Interviewer: The target is a bacterial 2Fe-2S ferredoxin-type domain-containing protein: MPIVTLMPSGRFIEVPSGTLLFDAACRAGLPVASSCSAEAVCGKCVMKIQSGMEKLSAPTEHEKRLLLRDKREASERISCMVRLYGDCTVSTSYW

The starting nanobody is: QVQLQESGGGVVGPGGSLRLACAFSGRLDSMKRLAWFRQTPGEERDFVAAIRPSSSSRSYGDFVEGRFTITRDNAKNTVNLQMNFLKPEDTADYYCAALKRSGPVVGWLYWGQGTQVTVSS

A model of the two together, with the target as the first chain:
Amino acid sequence: MPIVTLMPSGRFIEVPSGTLLFDAACRAGLPVASSCSAEAVCGKCVMKIQSGMEKLSAPTEHEKRLLLRDKREASERISCMVRLYGDCTVSTSYW
Amino acid sequence: QVQLQESGGGVVGPGGSLRLACAFSGRLDSMKRLAWFRQTPGEERDFVAAIRPSSSSRSYGDFVEGRFTITRDNAKNTVNLQMNFLKPEDTADYYCAALKRSGPVVGWLYWGQGTQVTVSS
């Protein structure tokens, strides 16, 4: 099972392969910013990928547009549009 | 309870090398994942490297750029971080962290005390 490490808190969770990154963080008991309840509209559930980007689903054109619109960095993903298939380390400033 | 102790930190010039070690109170094969993080004052801990002892699968933070290698030494019961081509921006406290093989599917990493690495001219 993939292990998601949530920084800076040092929380972790083991989840099935293909789990939505947003759901993994919520199941780990950490808050995730969202104005759209993970419906992929607002682009506010952004997380920085510290490692394991290659273990995540590729961004859709919709995700790419939101990331570009909000001028997000290459290391950032919109967690409600991302499925994870291996170990990763993710962070937000409010964890 | 897991006890972790880092060693090998110190002062080195740019382009230099250091080898960090993380010693464990338990056996390495009792760990699901072992990792190194680093922290500069006033900033959050950043991921450096991790290894799964069972498969020797390794991962690195993007800033590593092939300069660091995480390895395990079963004879010494340590996990080591070989750091080459060190830059001033690598100056930080380096922490070892561990996740036990047996345990809950959600929880907190066990952390060491840290070892200081300083890269200065």
């Amino acid at each position: 099972m993939p292990i998601v490490t949530l920084m800076p808190s040092g929380r972790f969770i083991e989840v099935p392969s293909g789990t939505l990154l947003f759901d993994a963080a919520c199941r780990a008991g950490l808050p995730v910013a969202s104005s759209c309840s993970a419906e992929a509209v607002c682009g506010k559930c952004v997380m920085k990928i510290q490692s394991g980007m290659e273990k995540l689903s590729a961004p859709t054109e919709h995700e790419k547009r939101l990331l570009l619109r909000d001028k997000r960095e290459a290391s950032e993903r919109i967690s409600c549009m991302v499925r994870l298939y291996g170990d990763c380390t993710v962070s937000t400033s409010y964890w | 309870q897991v006890q972790l102790q880092e060693s090998g930190g110190g002062v080195v010039g740019p382009g230099g090398s250091l080898r960090l070690a993380c010693a464990f109170s338990g056996r390495l094969d009792s760990m699901k994942r072992l990792a190194w993080f680093r922290q500069t004052p006033g900033e959050e801990r950043d991921f450096v490297a991790a290894i799964r002892p069972s498969s020797s699968s390794r991962s690195y933070g993007d800033f590593v750029e092939g300069r660091f290698t995480i390895t395990r030494d079963n004879a010494k019961n340590t996990v080591n971080l070989q750091m080459n081509f060190l830059k001033p921006e690598d100056t930080a406290d380096y922490y070892c962290a561990a996740l036990k093989r047996s345990g809950p599917v959600v929880g907190w990493l066990y952390w060491g005390q840290g070892t200081q690495v300083t890269v200065s001219s």

All structures and outcomes here are predictions, not measurements.

With residues numbered sequentially along each chain, what does V105N in the binder's CDR3 do?

Designer: It gives a predicted gain and becomes the current lead. Asparagine keeps valine's backbone hydrogen bond with target E14 and also packs against that residue. Contacts shift elsewhere too: binder E44 gains a salt bridge to target K48, while binder R33 loses its hydrogen bond to target T5. The benefit may therefore not be purely local.

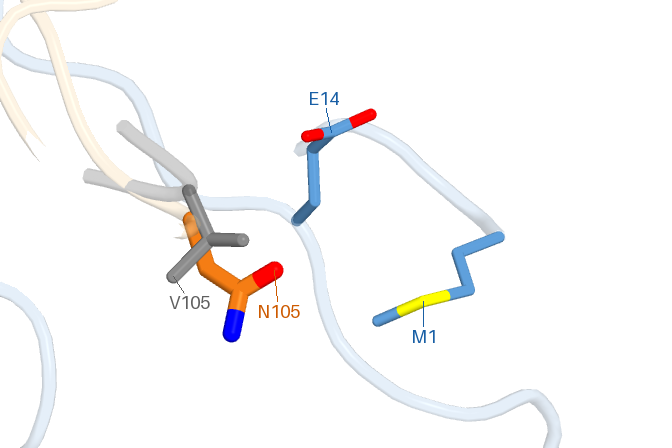
V105N, with the old side chain gray, the new one orange, and target M1 and E14 blue. These views use one predicted model apiece and draw its polar contacts as dashes; a bond that most other predictions lack is treated as absent in the text.

Interviewer: What about K32G, in CDR1?

Designer: The modelled interaction gets weaker. Lysine lies against target I3 and F12 and forms a salt bridge with E14, whereas glycine makes no lasting contact. Both the charge and the long hydrocarbon stem probably help, and K32 stays.

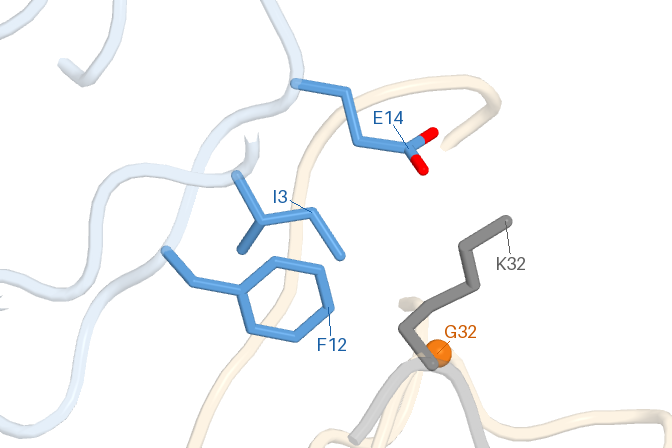
K32G beside target I3, F12 and E14.

Interviewer: Back at position 105, how does N105Y fare?

Designer: It is predicted to be neutral, so asparagine stays. Tyrosine preserves the backbone bond and packing with target E14 and also reaches M1, but that extra contact brings no evident advantage.

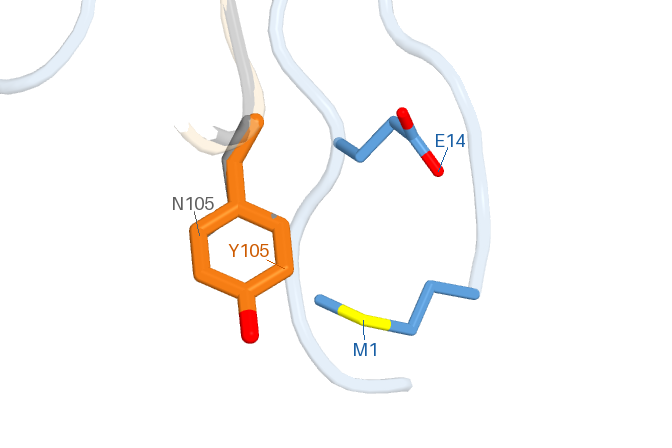
N105Y with target M1 and E14.

Interviewer: And L109Q, further along CDR3?

Designer: That is a large predicted loss. Leucine rests against target T5 and G10, and its backbone hydrogen-bonds to that of G10. With glutamine, no reliable binding arrangement emerges, perhaps because a polar amide substitutes poorly for leucine's nonpolar packing.

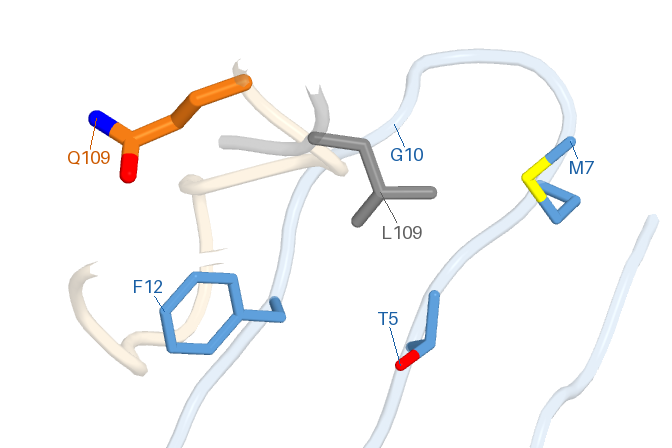
L109Q laid onto the earlier design's pose, with target T5, M7, G10 and F12.

Interviewer: The next step combines CDR1 and CDR3 changes, R33M/W108Y/L109S. What happens?

Designer: Predicted binding is far weaker. In the current lead, R33 packs against target I3 and forms a salt bridge with D87, W108 covers target S9, G10 and R11, and L109 meets target T5 and G10. The variant gives up a positive charge, some ring surface and a hydrophobic side chain, and cannot be placed with confidence. This step alone can't assign the blame.

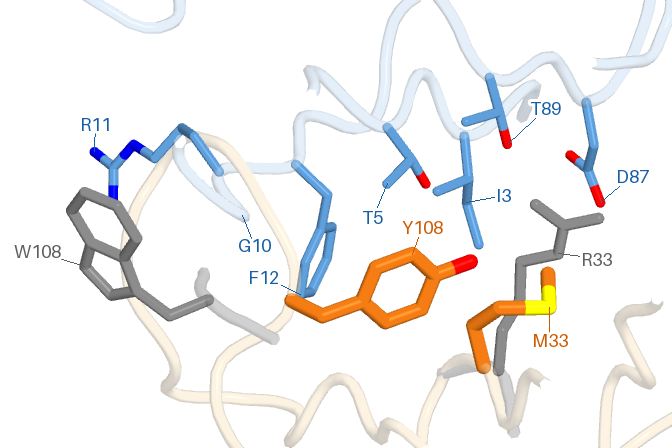
R33M and W108Y laid onto the earlier design's pose, with target residues including I3, G10, R11 and D87.

Interviewer: What does L109S do alone?

Designer: It is predicted to be strongly deleterious, again leaving the binding mode uncertain. Small, polar serine probably can't replace leucine against target T5 and G10. That could account for the previous loss without saying anything about the other two changes.

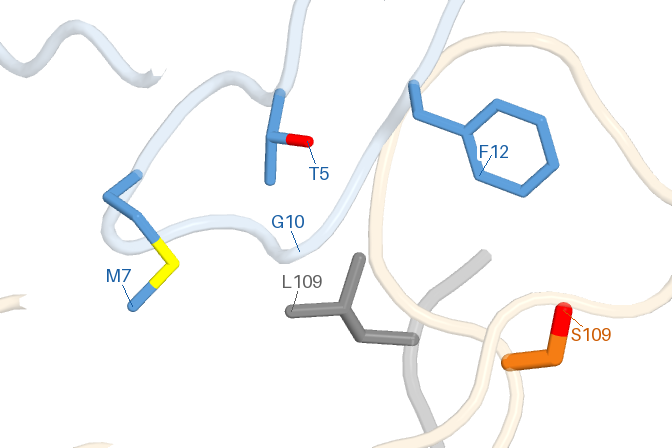
L109S superimposed on the earlier design's pose, near target T5, M7, G10 and F12.

Interviewer: How about G107K, in the same loop?

Designer: It makes a much poorer predicted binder. Glycine forms a backbone-to-backbone hydrogen bond with F12, on a target strand, and the lysine variant has no dependable pose. With the two backbones so close, there may be little room for a long side chain.

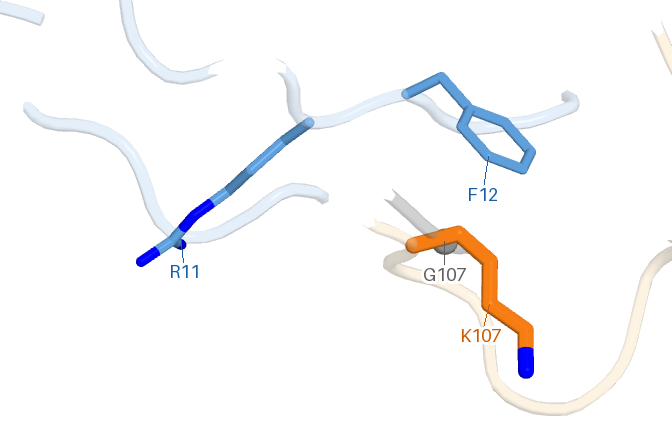
G107K next to target R11 and F12.

Interviewer: What comes of R33K, in CDR1?

Designer: The modelled interaction gets stronger, and R33K joins V105N in the current lead. Like arginine, lysine packs against target I3 and forms a salt bridge with D87, though it no longer packs against D87. The charge pairing survives, but the contacts don't explain the gain.

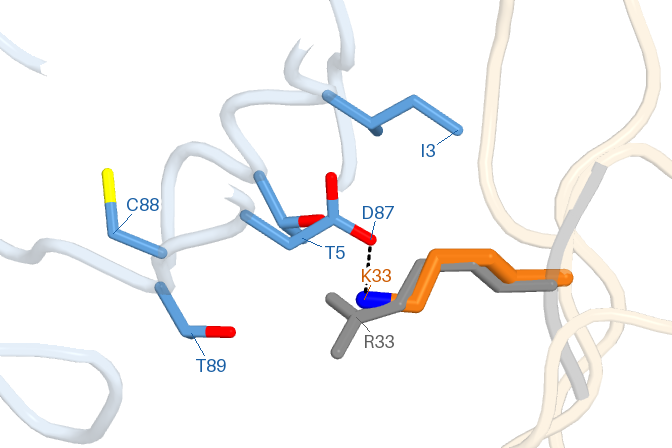
R33K among target I3, T5, D87, C88 and T89.

Interviewer: Moving to CDR2, what does R52F do?

Designer: It brings a large predicted loss, with no trustworthy placement on the target. Arginine does three jobs here: it hydrogen-bonds to the backbone of target M1, lies against I3 and forms a salt bridge with D87. Phenylalanine could offer packing, but its ring can supply neither polar interaction.

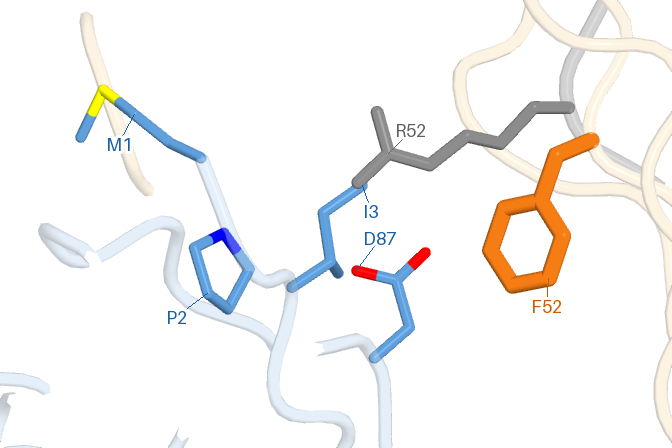
R52F with target M1, P2, I3 and D87.

Interviewer: And G107L, back in CDR3?

Designer: Predicted binding is much weaker, and the pose is again uncertain. Since hydrophobic leucine fares like charged lysine, charge is unlikely to be the main issue. Pairing with target F12 may depend on glycine's small size or its backbone freedom.

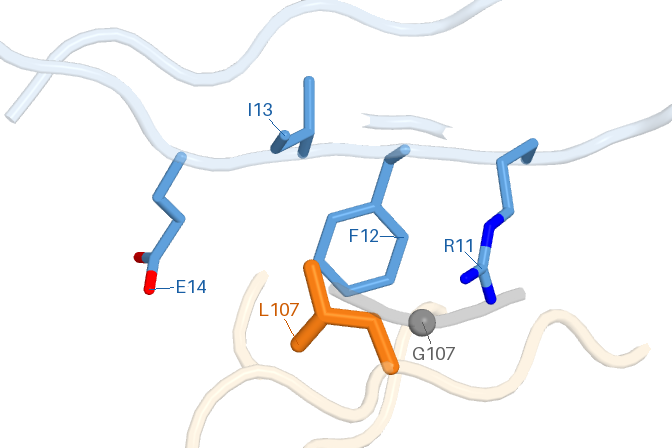
G107L laid onto the earlier design's pose, alongside target R11, F12, I13 and E14.

Interviewer: What happens with L109G?

Designer: The modelled interaction gets far weaker. Glycine retains the backbone hydrogen bond with target G10 but loses the packing against T5 and G10. This suggests the backbone bond is not enough without leucine's side chain.

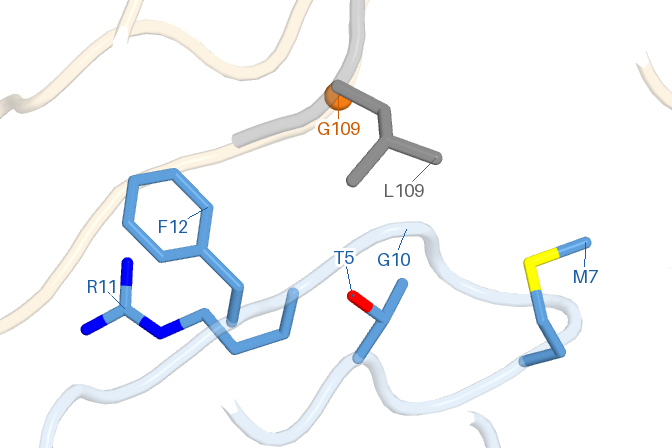
L109G near target T5, M7, G10, R11 and F12.

Interviewer: How does R101A, also in CDR3, compare?

Designer: Predicted binding is about the same, so the current lead keeps arginine. Either residue only grazes target F12, which fits a peripheral role. Binder K32 loses its packing against target I3, at no apparent cost.

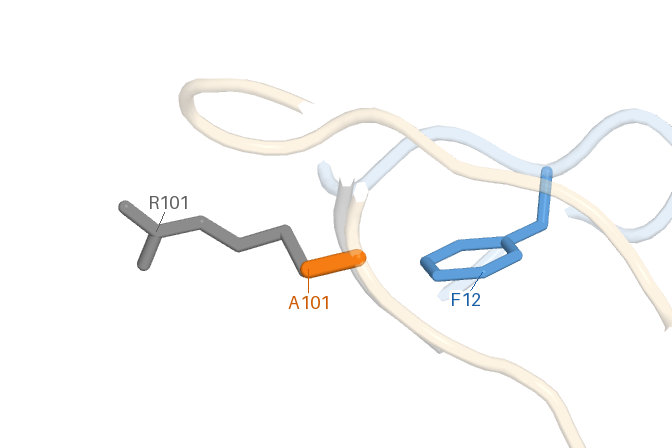
R101A beside target F12.

Interviewer: What about R52M?

Designer: It is a far poorer predicted binder. Methionine is long and flexible like arginine, but uncharged, and it only brushes target I3 and D87. The salt bridge and the hydrogen bond to target M1 are gone, so a similar shape seems insufficient.

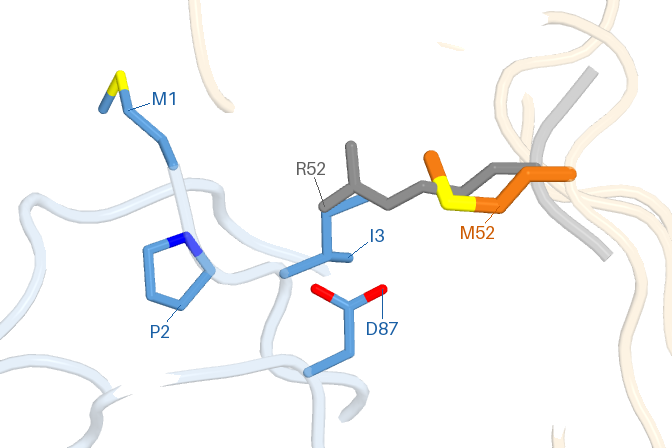
R52M with target M1, P2, I3 and D87.

Interviewer: L109S comes up again, now with K33 in the binder. What is the result?

Designer: Once more it is a large predicted loss, without a convincing bound arrangement. Lysine at 33 evidently doesn't compensate for removing the leucine that sits against target T5 and G10.

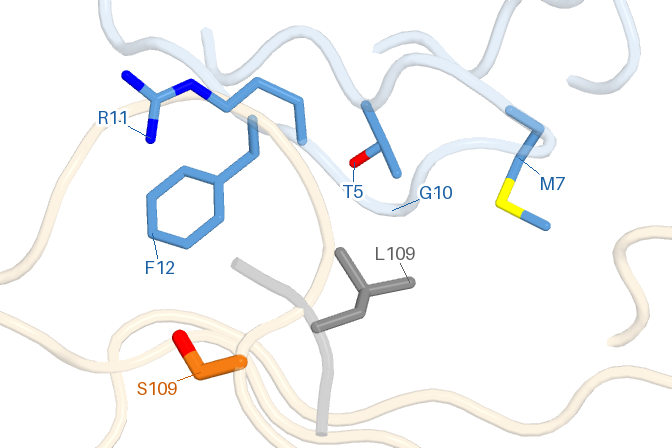
L109S laid onto the earlier design's pose, with target T5, M7, G10, R11 and F12.

Interviewer: What do three CDR3 changes, L99I/N105L/W108Y, do together?

Designer: They are predicted to be beneficial, and all three enter the current lead. Isoleucine at 99 keeps leucine's contact with target F12 and adds I3, so its different branching may suit that hydrophobic patch. Leucine at 105 preserves the packing and backbone bond with target E14. Tyrosine at 108 still lies against target S9 and R11, but no longer G10.

Elsewhere, binder R45 gains packing against target M7, and binder V106 trades target R11 for A28. Binder K32 stops packing against target F12, and binder E44 loses its salt bridge to target K48. No single change can take the credit.

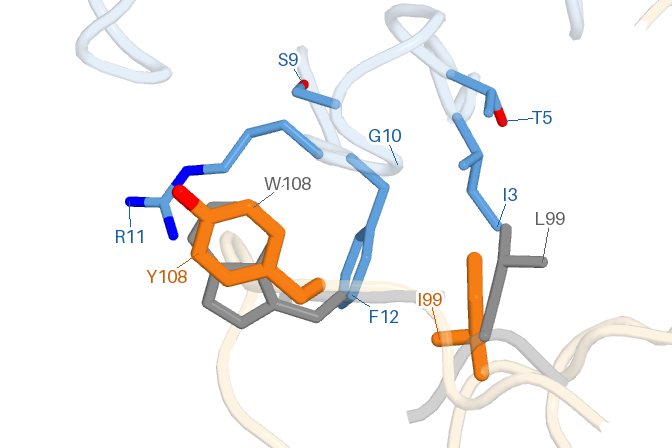
W108Y and L99I with target I3, T5, S9, G10, R11 and F12.

Interviewer: On that background, what does R52L do?

Designer: Predicted binding is far weaker, and the variant can't be positioned reliably, so arginine stays. Like phenylalanine and methionine, leucine lacks the charged, hydrogen-bonding tip that engages target D87 and M1, which is the likely common cause.

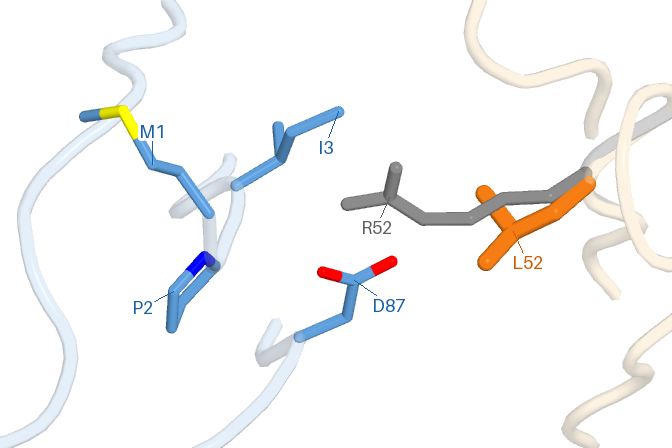
R52L superimposed on the earlier design's pose, with target M1, P2, I3 and D87.

Interviewer: And S56G, also in CDR2?

Designer: That is predicted to be neutral and isn't carried forward. Neither serine nor glycine holds a steady contact with the target, so there is probably little to gain or lose.

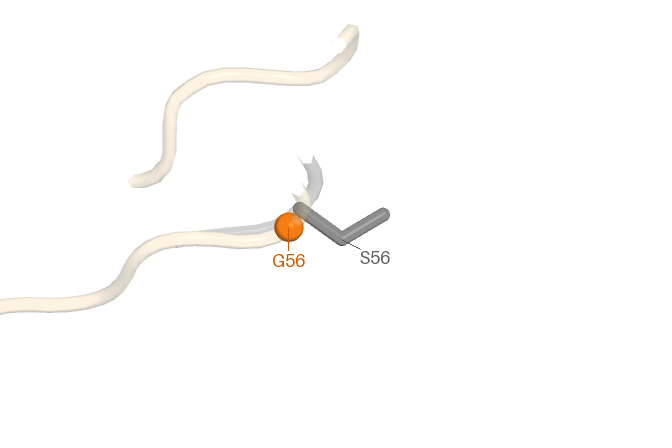
S56G, with no target residue close enough to be drawn.

Interviewer: Which design comes out best overall?

Designer: The one carrying R33K/L99I/V105L/W108Y relative to the start. It is a far better predicted binder than the starting nanobody, and its interface is modelled with confidence.

Its sequence is: QVQLQESGGGVVGPGGSLRLACAFSGRLDSMKKLAWFRQTPGEERDFVAAIRPSSSSRSYGDFVEGRFTITRDNAKNTVNLQMNFLKPEDTADYYCAAIKRSGPLVGYLYWGQGTQVTVSS

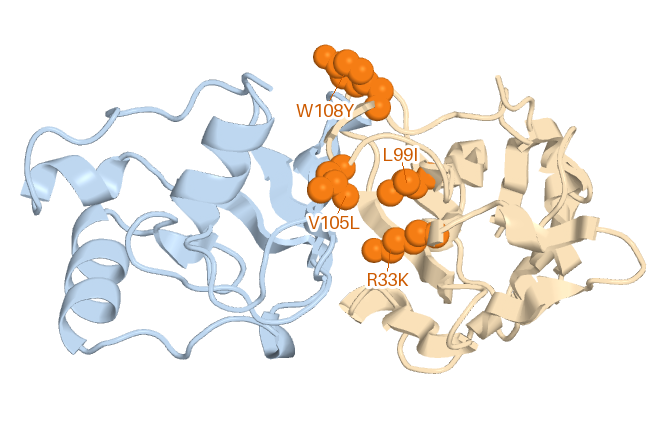
The whole final complex, with the target pale blue, the binder pale orange and the side chains that differ from the start as orange spheres.

Interviewer: So what does this target want from a binder?

Designer: The predictions favor positive side chains facing its acidic residues: lysine at binder position 32 for target E14, and lysine at 33 and arginine at 52 for target D87. All three also pack against target I3.

In CDR3, they favor backbone hydrogen bonds from binder positions 105, 107 and 109 to target E14, F12 and G10, respectively. Glycine is preferred at 107 and hydrophobic leucine at 109, while 105 accepts varied side chains. Binder I99, L105 and Y108 are favored as a set. The framework aromatics F37, F47 and W111 add packing around target M7, Q50 and T89, though no step tests them.

The changes to avoid are stripping the side chain from 32, putting hydrophobic residues at 52, adding bulk at 107, and making 109 polar or tiny. Trimming the binder's peripheral positions 56 and 101 makes little predicted difference.